Target, an antibiotic biosynthesis monooxygenase: MNKPTQTAKPYYRIDSFLVPVAARTEFLARVHETHAVLRQQDGFRQDFIVEQHLDEAKLTIVTVAEWDNEDVVANARKQVQVLHAKNNFDPQQFFARLGIKAEMGNYRPVAE

Starting nanobody, numbered sequentially along the chain: EVQLVESGGGLVQAGGSLRLSCVASGIDISRLLLAWYRQPPGNERDWVATIMPDGTSYADSVKGRFTVSRDNAKNTLYLQMNSLEPEDTATYYCWDNFHDIWGQGTLVTVSS

The predicted pose of the binder on its target:
């Protein structure tokens, strides 16, 4: 049953990663760890983690996190930073070591 | 064509401040992982600071003294350098992780 009246428009975080195949397992372990934190935050709706193999050496991984609104994302980002600090984890060094290239964005639904 | 152009380097006395700029063209920096690196004379290129949409990180040697930021409307990355030391003397480069593109560099010389 469709809801004709929507709650507040959702807010999306969508990241795209070019990942060497050799790095896939280690990269996805980190992604799942981060998304486990996201799933516990207020205002989290759902997430998707998807992949496309480009060739024998590289794949694309896209992550999507859907939130109630932009305001709740700030706290979620802080909690990921807490996780990173506790684990002594630096995303830049991690990406550099694994040869990962990243593009990260925030999106709103298309307006009618 | 994608380009990164650094500016703002120069000669400064120890304890002084400088602000470096990195102007991007041909790309939208708002979604990117961007970083500052530096190469002291006769030495290897060292990581200084990283900015992502979600946050920043710094090398231990510059924490508390340097601040990386960006102005998405001007498509420009900044490095505010305070409490400069002679050891900060280097050519400073900005780097775009996704496109693997470097700027030409800007020289900072800190005199005692």

All structures and changes in binding described here come from computer prediction, with nothing measured at the bench.

## Design 1: L32S

The starting nanobody is the first working design. Its L32, in CDR1, rests against E103 on a target strand, and the edit L32S replaces it with a small polar residue. This is expected to reduce affinity sharply. The model no longer places the binder reliably, so new contacts cannot be read, but serine is probably too short to cover E103.

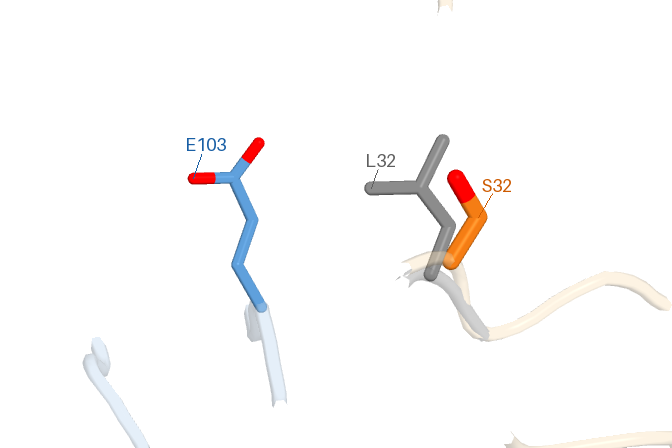
L32S beside target E103, with the old side chain in gray, the new one in orange and target residues in blue. Each close-up shows one of several predicted models, with close polar atoms joined by dashes; the text goes by what most predictions agree on, which may be fewer bonds.

## Design 2: M52L

In CDR2, M52 lies against the target's P91 and M104, spanning a helix and a strand. M52L keeps the position hydrophobic, yet a large loss of affinity is expected. No dependable binding arrangement emerges. Leucine is shorter and branched, and may be unable to follow the path of the flexible methionine.

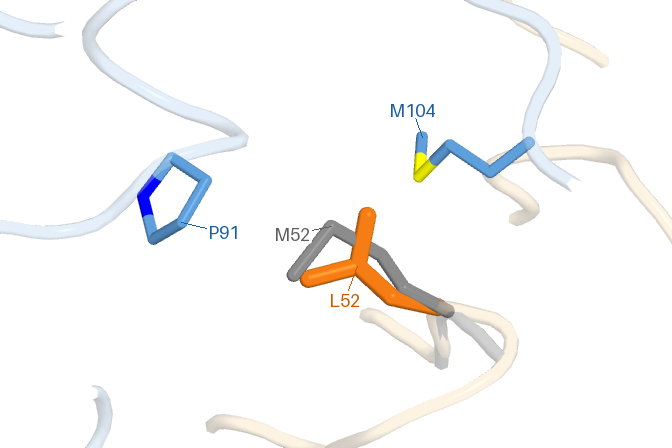
M52L with target P91 and M104.

## Design 3: M52D

M52D puts a negative charge at the same contact with target P91 and M104. The edit is expected to reduce affinity, and the binder's placement is again uncertain. Aspartate also lacks methionine's reach and suits nonpolar neighbors poorly, though nothing in the contacts explains why it fares less badly than leucine.

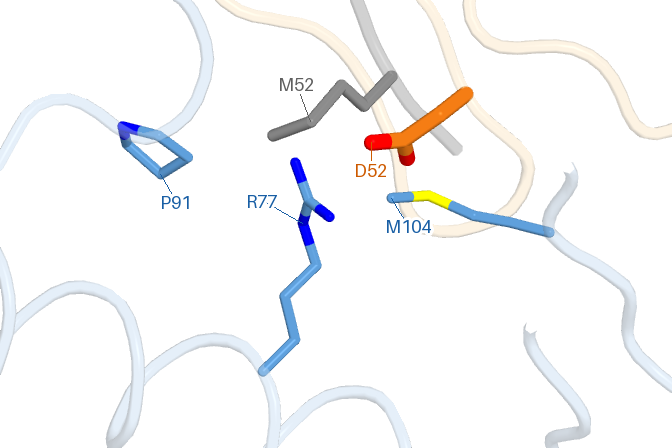
M52D with target R77, P91 and M104.

## Design 4: R31W

R31, in CDR1, forms a backbone-to-backbone hydrogen bond with target M104 and leans on M104 and G105. With R31W, predicted affinity falls steeply. The modelled complex is too uncertain to interpret, but a broad, rigid ring plausibly fits along this strand less well than a slender, charged arginine.

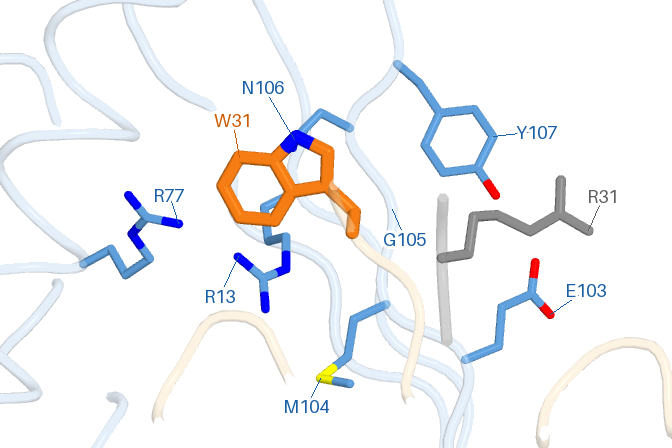
R31W with target residues including E103, M104, G105 and Y107.

## Design 5: T50L

T50, in CDR2, touches Q92 on a target helix, and T50L makes it larger and more hydrophobic. Affinity is expected to drop. Without a trustworthy structure the reason is a guess, but there may be little spare room here, since binder L33, Y37 and W47 also gather around Q92.

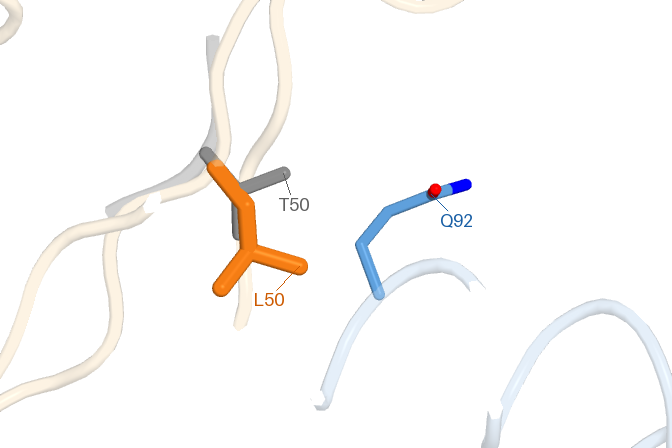
T50L beside target Q92.

## Design 6: D54F

D54, in CDR2, forms a salt bridge with target R13 and lies against R77, while its backbone hydrogen-bonds to Q81. D54F exchanges the acid for an aromatic ring. The expected result is much lower affinity, with no settled position for the binder. Phenylalanine probably costs the charge pairing while adding awkward bulk near the arginines.

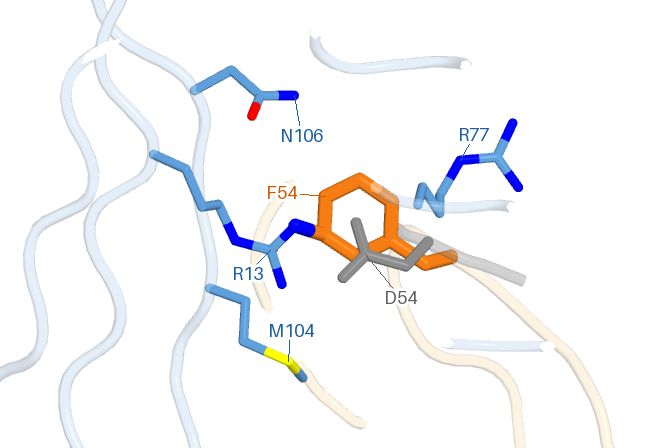
D54F with target R13, R77, M104 and N106.

## Design 7: L33P

The CDR1 residue L33 sits against Q92 and F95 on a target helix. L33P is expected to reduce affinity greatly, and the model cannot dock the variant with any certainty. Proline likely fails to reach F95 as leucine does, and its ring may also distort the binder's backbone.

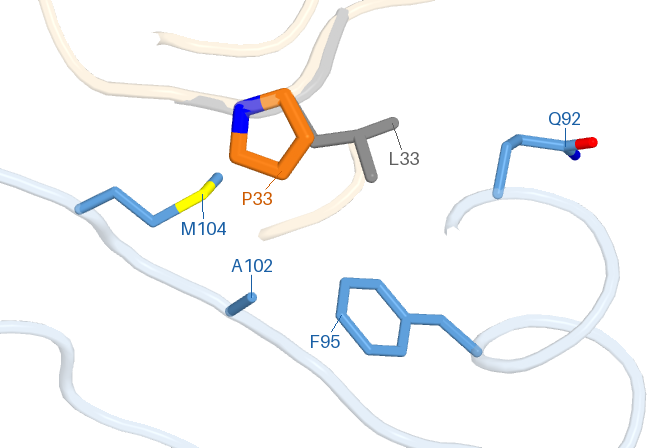
L33P laid onto the earlier design's pose, with target Q92, F95, A102 and M104.

## Design 8: F98W

In CDR3, F98 covers target A102 and E103, and F98W enlarges its aromatic ring. The edit is expected to enhance affinity, and it enters the working design. W98 keeps those contacts and extends to K101 and to S16, F17 and L18 on another target strand. That wider coverage seems to outweigh the loss of a hydrogen bond elsewhere, between binder S57 and target D90.

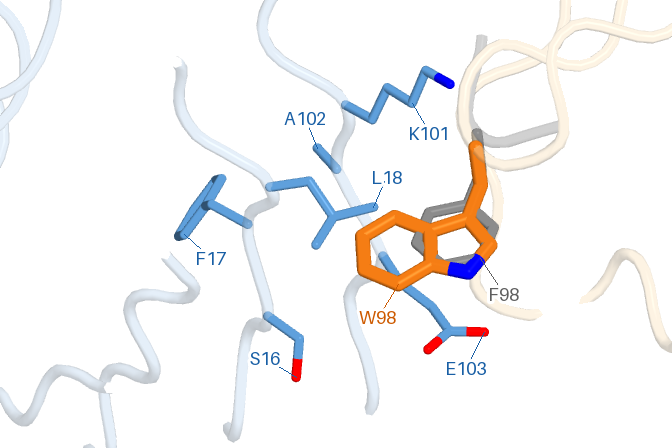
F98W with target S16, F17, L18, K101, A102 and E103.

## Design 9: T50A

T50A trims the threonine that touches target Q92 down to alanine. Predicted affinity rises, so the working design now carries both F98W and T50A. A50 still touches Q92. Nearby, binder L33 settles against Q92, W47 reaches target Q93, and S57 regains its hydrogen bond to D90. Together with T50L, this suggests that a small side chain lets the target helix sit more snugly against the binder.

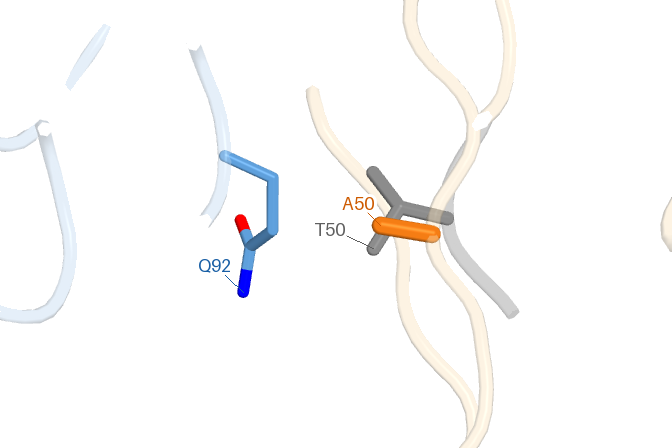
T50A beside target Q92.

## Design 10: L32Y

In the working design, L32 now only grazes target E103 and M104. L32Y introduces a ring tipped with a hydroxyl. This is expected to enhance affinity, and it is carried forward alongside F98W and T50A. Y32 both lies against E103 and hydrogen-bonds to it, although binder R31 loses its packing against M104. Tyrosine appears to combine the reach that serine lacks with a hydrogen-bond donor that leucine lacks.

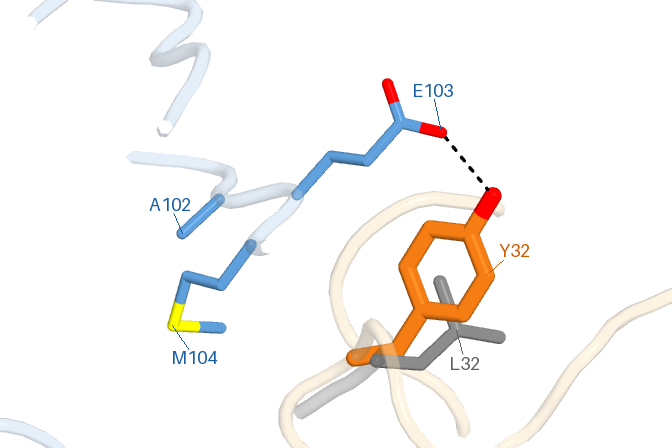
L32Y with target A102, E103 and M104.

## Design 11: D54I

D54 still pairs with target R13, touches R77 and bonds to Q81 through its backbone. Changing it to a branched hydrophobic residue, D54I, is expected to reduce affinity. I54 retains the R77 contact and the backbone bond and adds target V80, but the salt bridge is gone. As with D54F, nonpolar surface seems a poor substitute for the negative charge.

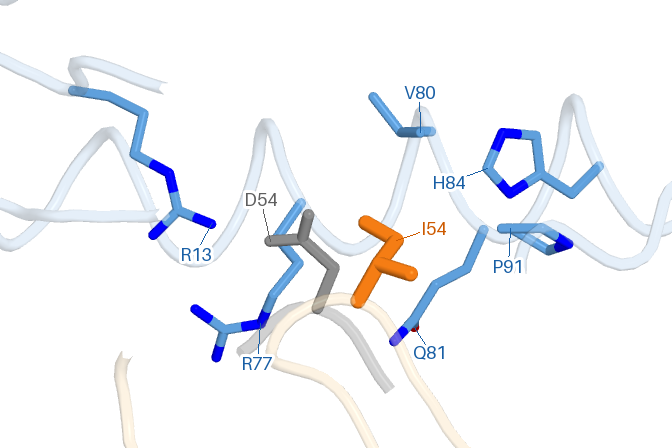
D54I with target residues including R13, R77, V80 and Q81.

## Design 12: S57H

S57, in CDR2, hydrogen-bonds to D90 in a target loop. S57H puts a larger polar ring there, and the prediction is for lower affinity. H57 presses against D90 and P91 but makes no hydrogen bond. The small hydroxyl is probably better placed to meet the carboxylate, and extra contact does not make up for it.

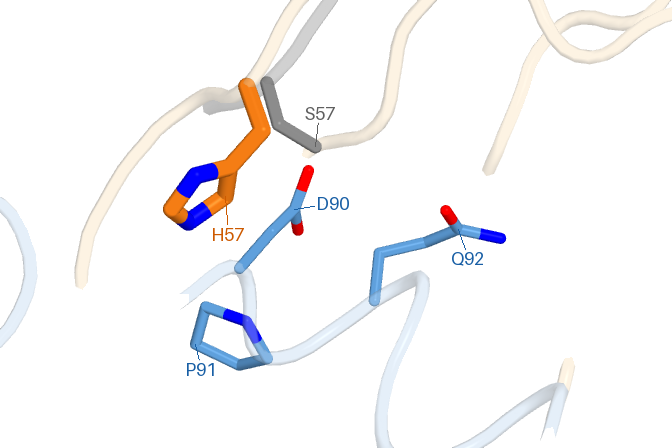
S57H with target D90, P91 and Q92.

## Design 13: L33G

L33G removes the side chain that rests on target Q92 and F95. A severe reduction in affinity is expected, and the binder has no well-defined placement. Glycine presumably leaves a gap next to F95 and loosens the backbone. Like L33P, this points to a need for leucine's hydrophobic bulk.

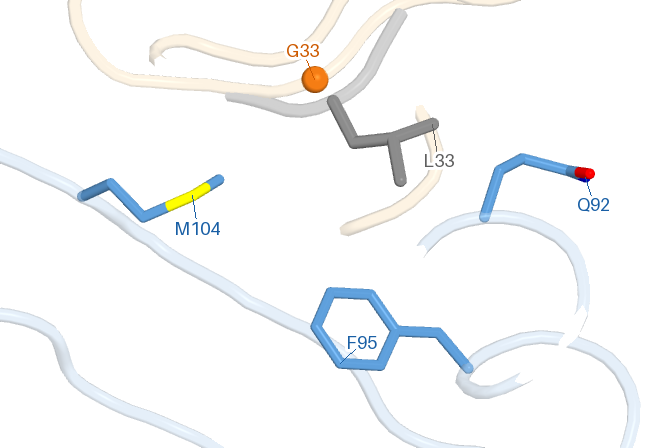
L33G laid onto the earlier design's pose, with target Q92, F95 and M104.

## Design 14: Y32W

Y32 covers target E103 and hydrogen-bonds to it. Y32W substitutes a larger aromatic residue and is expected to reduce affinity substantially. W32 still lies against E103, but the hydrogen bond disappears. Tryptophan's donor sits in a different place from tyrosine's hydroxyl, and its wider ring may fit poorly, so aromatic character alone seems insufficient.

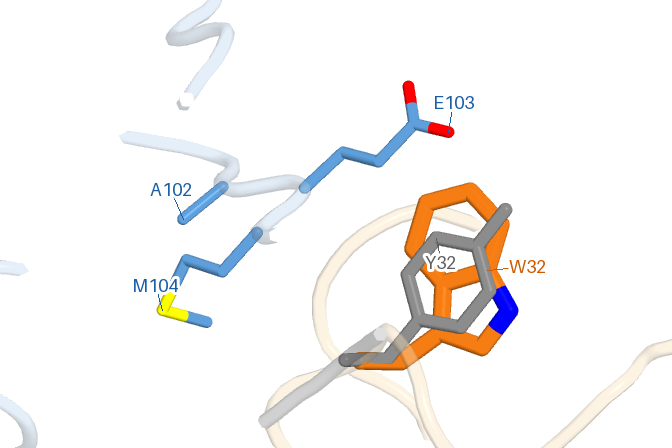
Y32W with target A102, E103 and M104.

## Design 15: Y32E

Y32E replaces the same tyrosine, the hydrogen-bonding partner of target E103, with an acid. Expected affinity is far below that of the working design. E32 brings its negative charge close to that of E103, probably turning an attraction into a repulsion while also giving up the ring's packing.

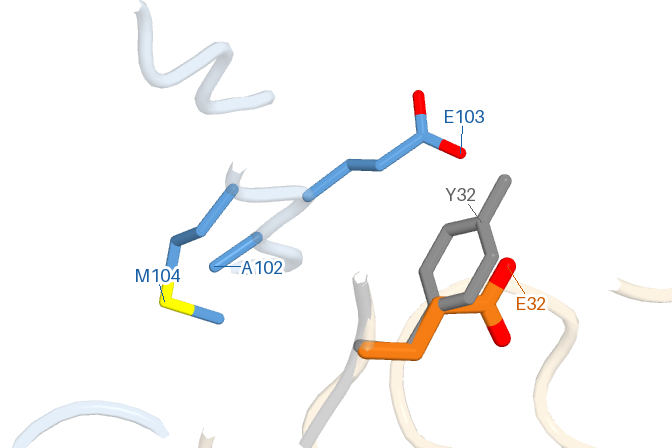
Y32E with target A102, E103 and M104.

## Design 16: R31Y

In the working design, R31 keeps its backbone bond to target M104, lies along E103 in a salt bridge, and hydrogen-bonds to Y107. The edit R31Y is expected to reduce affinity. Y31 preserves the backbone bond and touches G105, but loses the interactions with E103 and Y107. Neither aromatic residue tried here seems able to stand in for arginine's flexible, positively charged side chain.

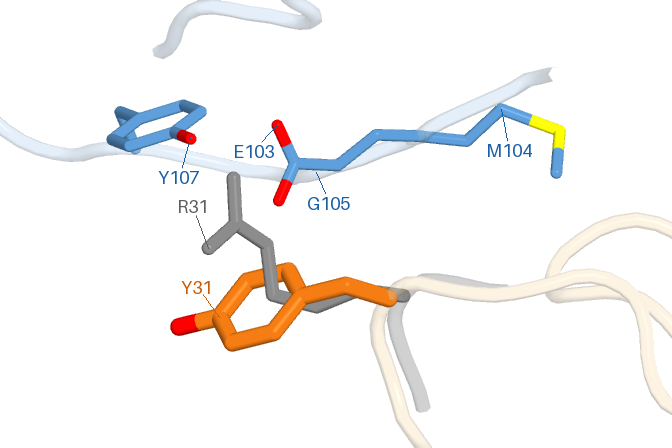
R31Y with target E103, M104, G105 and Y107.

## Design 17: S30D

S30, in CDR1, makes only glancing contact with target M104, and S30D gives it a negative charge. Affinity is expected to stay about the same, and the working design keeps its serine. D30 is just as marginal to the interface, which likely explains why the charge matters so little.

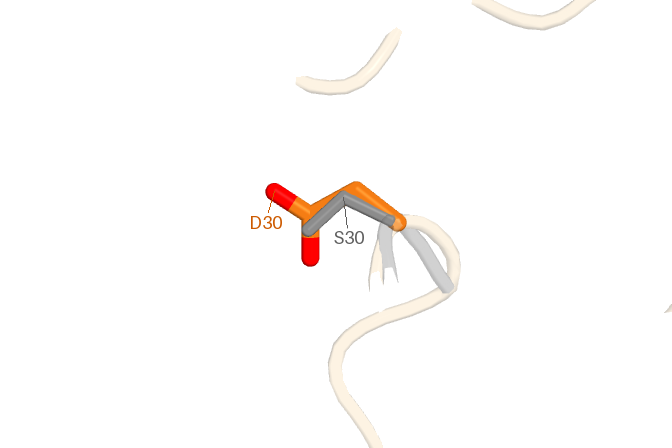
S30D, with no target residue close enough to be drawn.

## Design 18: L33N

L33N swaps the leucine against target Q92 and F95 for a polar residue of similar size. This is expected to reduce affinity markedly. N33 merely brushes F95, A102 and M104, and new contacts from binder M52 to target F95 and from W98 to target F17 do not compensate. With the proline and glycine results, this suggests that the position needs both reach and hydrophobicity.

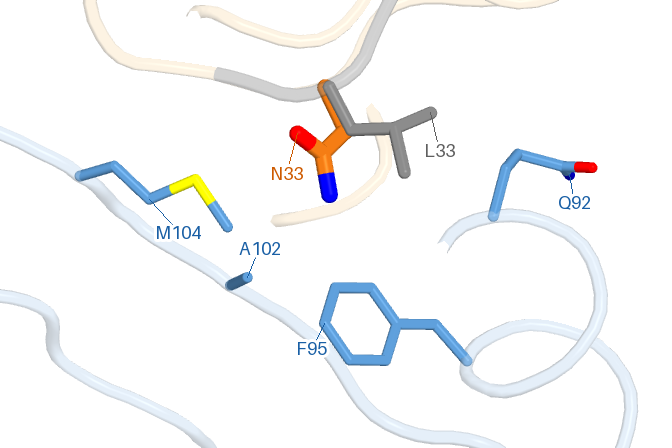
L33N with target Q92, F95, A102 and M104.

## The final design

The best design overall is design 10, which combines L32Y, T50A and F98W. Its interface is modelled with confidence, and it is expected to have much higher affinity than the starting nanobody.

Final sequence: EVQLVESGGGLVQAGGSLRLSCVASGIDISRYLLAWYRQPPGNERDWVAAIMPDGTSYADSVKGRFTVSRDNAKNTLYLQMNSLEPEDTATYYCWDNWHDIWGQGTLVTVSS

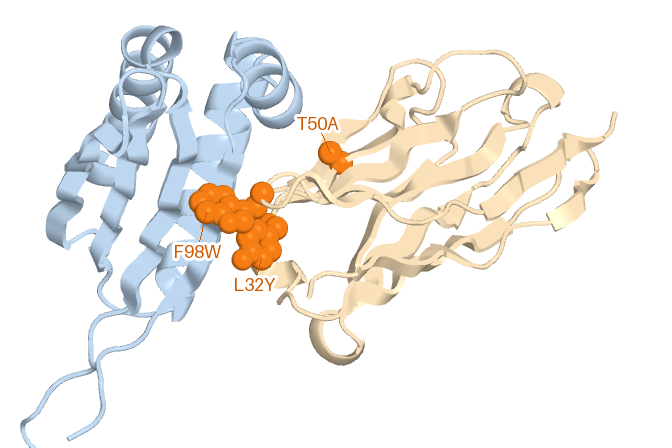
The whole final complex, with the target in pale blue, the binder in pale orange and the side chains that differ from the start as orange spheres.

## What this target wants

Along the target strand running from K101 to Y107, the predictions favor precise polar partners. Binder R31 pairs with E103, bonds to Y107 and ties its backbone to M104, while Y32 supplies both a ring and a hydroxyl for E103. Tryptophan at binder position 98 spreads across to target S16 and L18. Binder N97 bonds to the backbone of target I100 and A102, and P53 touches M104, though neither is tested by an edit.

On the helical side, the predictions favor leucine at binder position 33 against F95 and Q92, flexible methionine at 52 between P91 and M104, and a small alanine at 50, which meets Q92 alongside framework W47. They also favor aspartate at 54 for target R13 and serine at 57 for target D90. Binder position 30 appears to contribute little.

The predictions argue against aromatic residues at binder position 31, an acid, serine or tryptophan at 32, and added bulk at 50. They also disfavor shortening the side chains at 33 and 52 or making them polar, and trading the polar interactions at 54 and 57 for packing alone.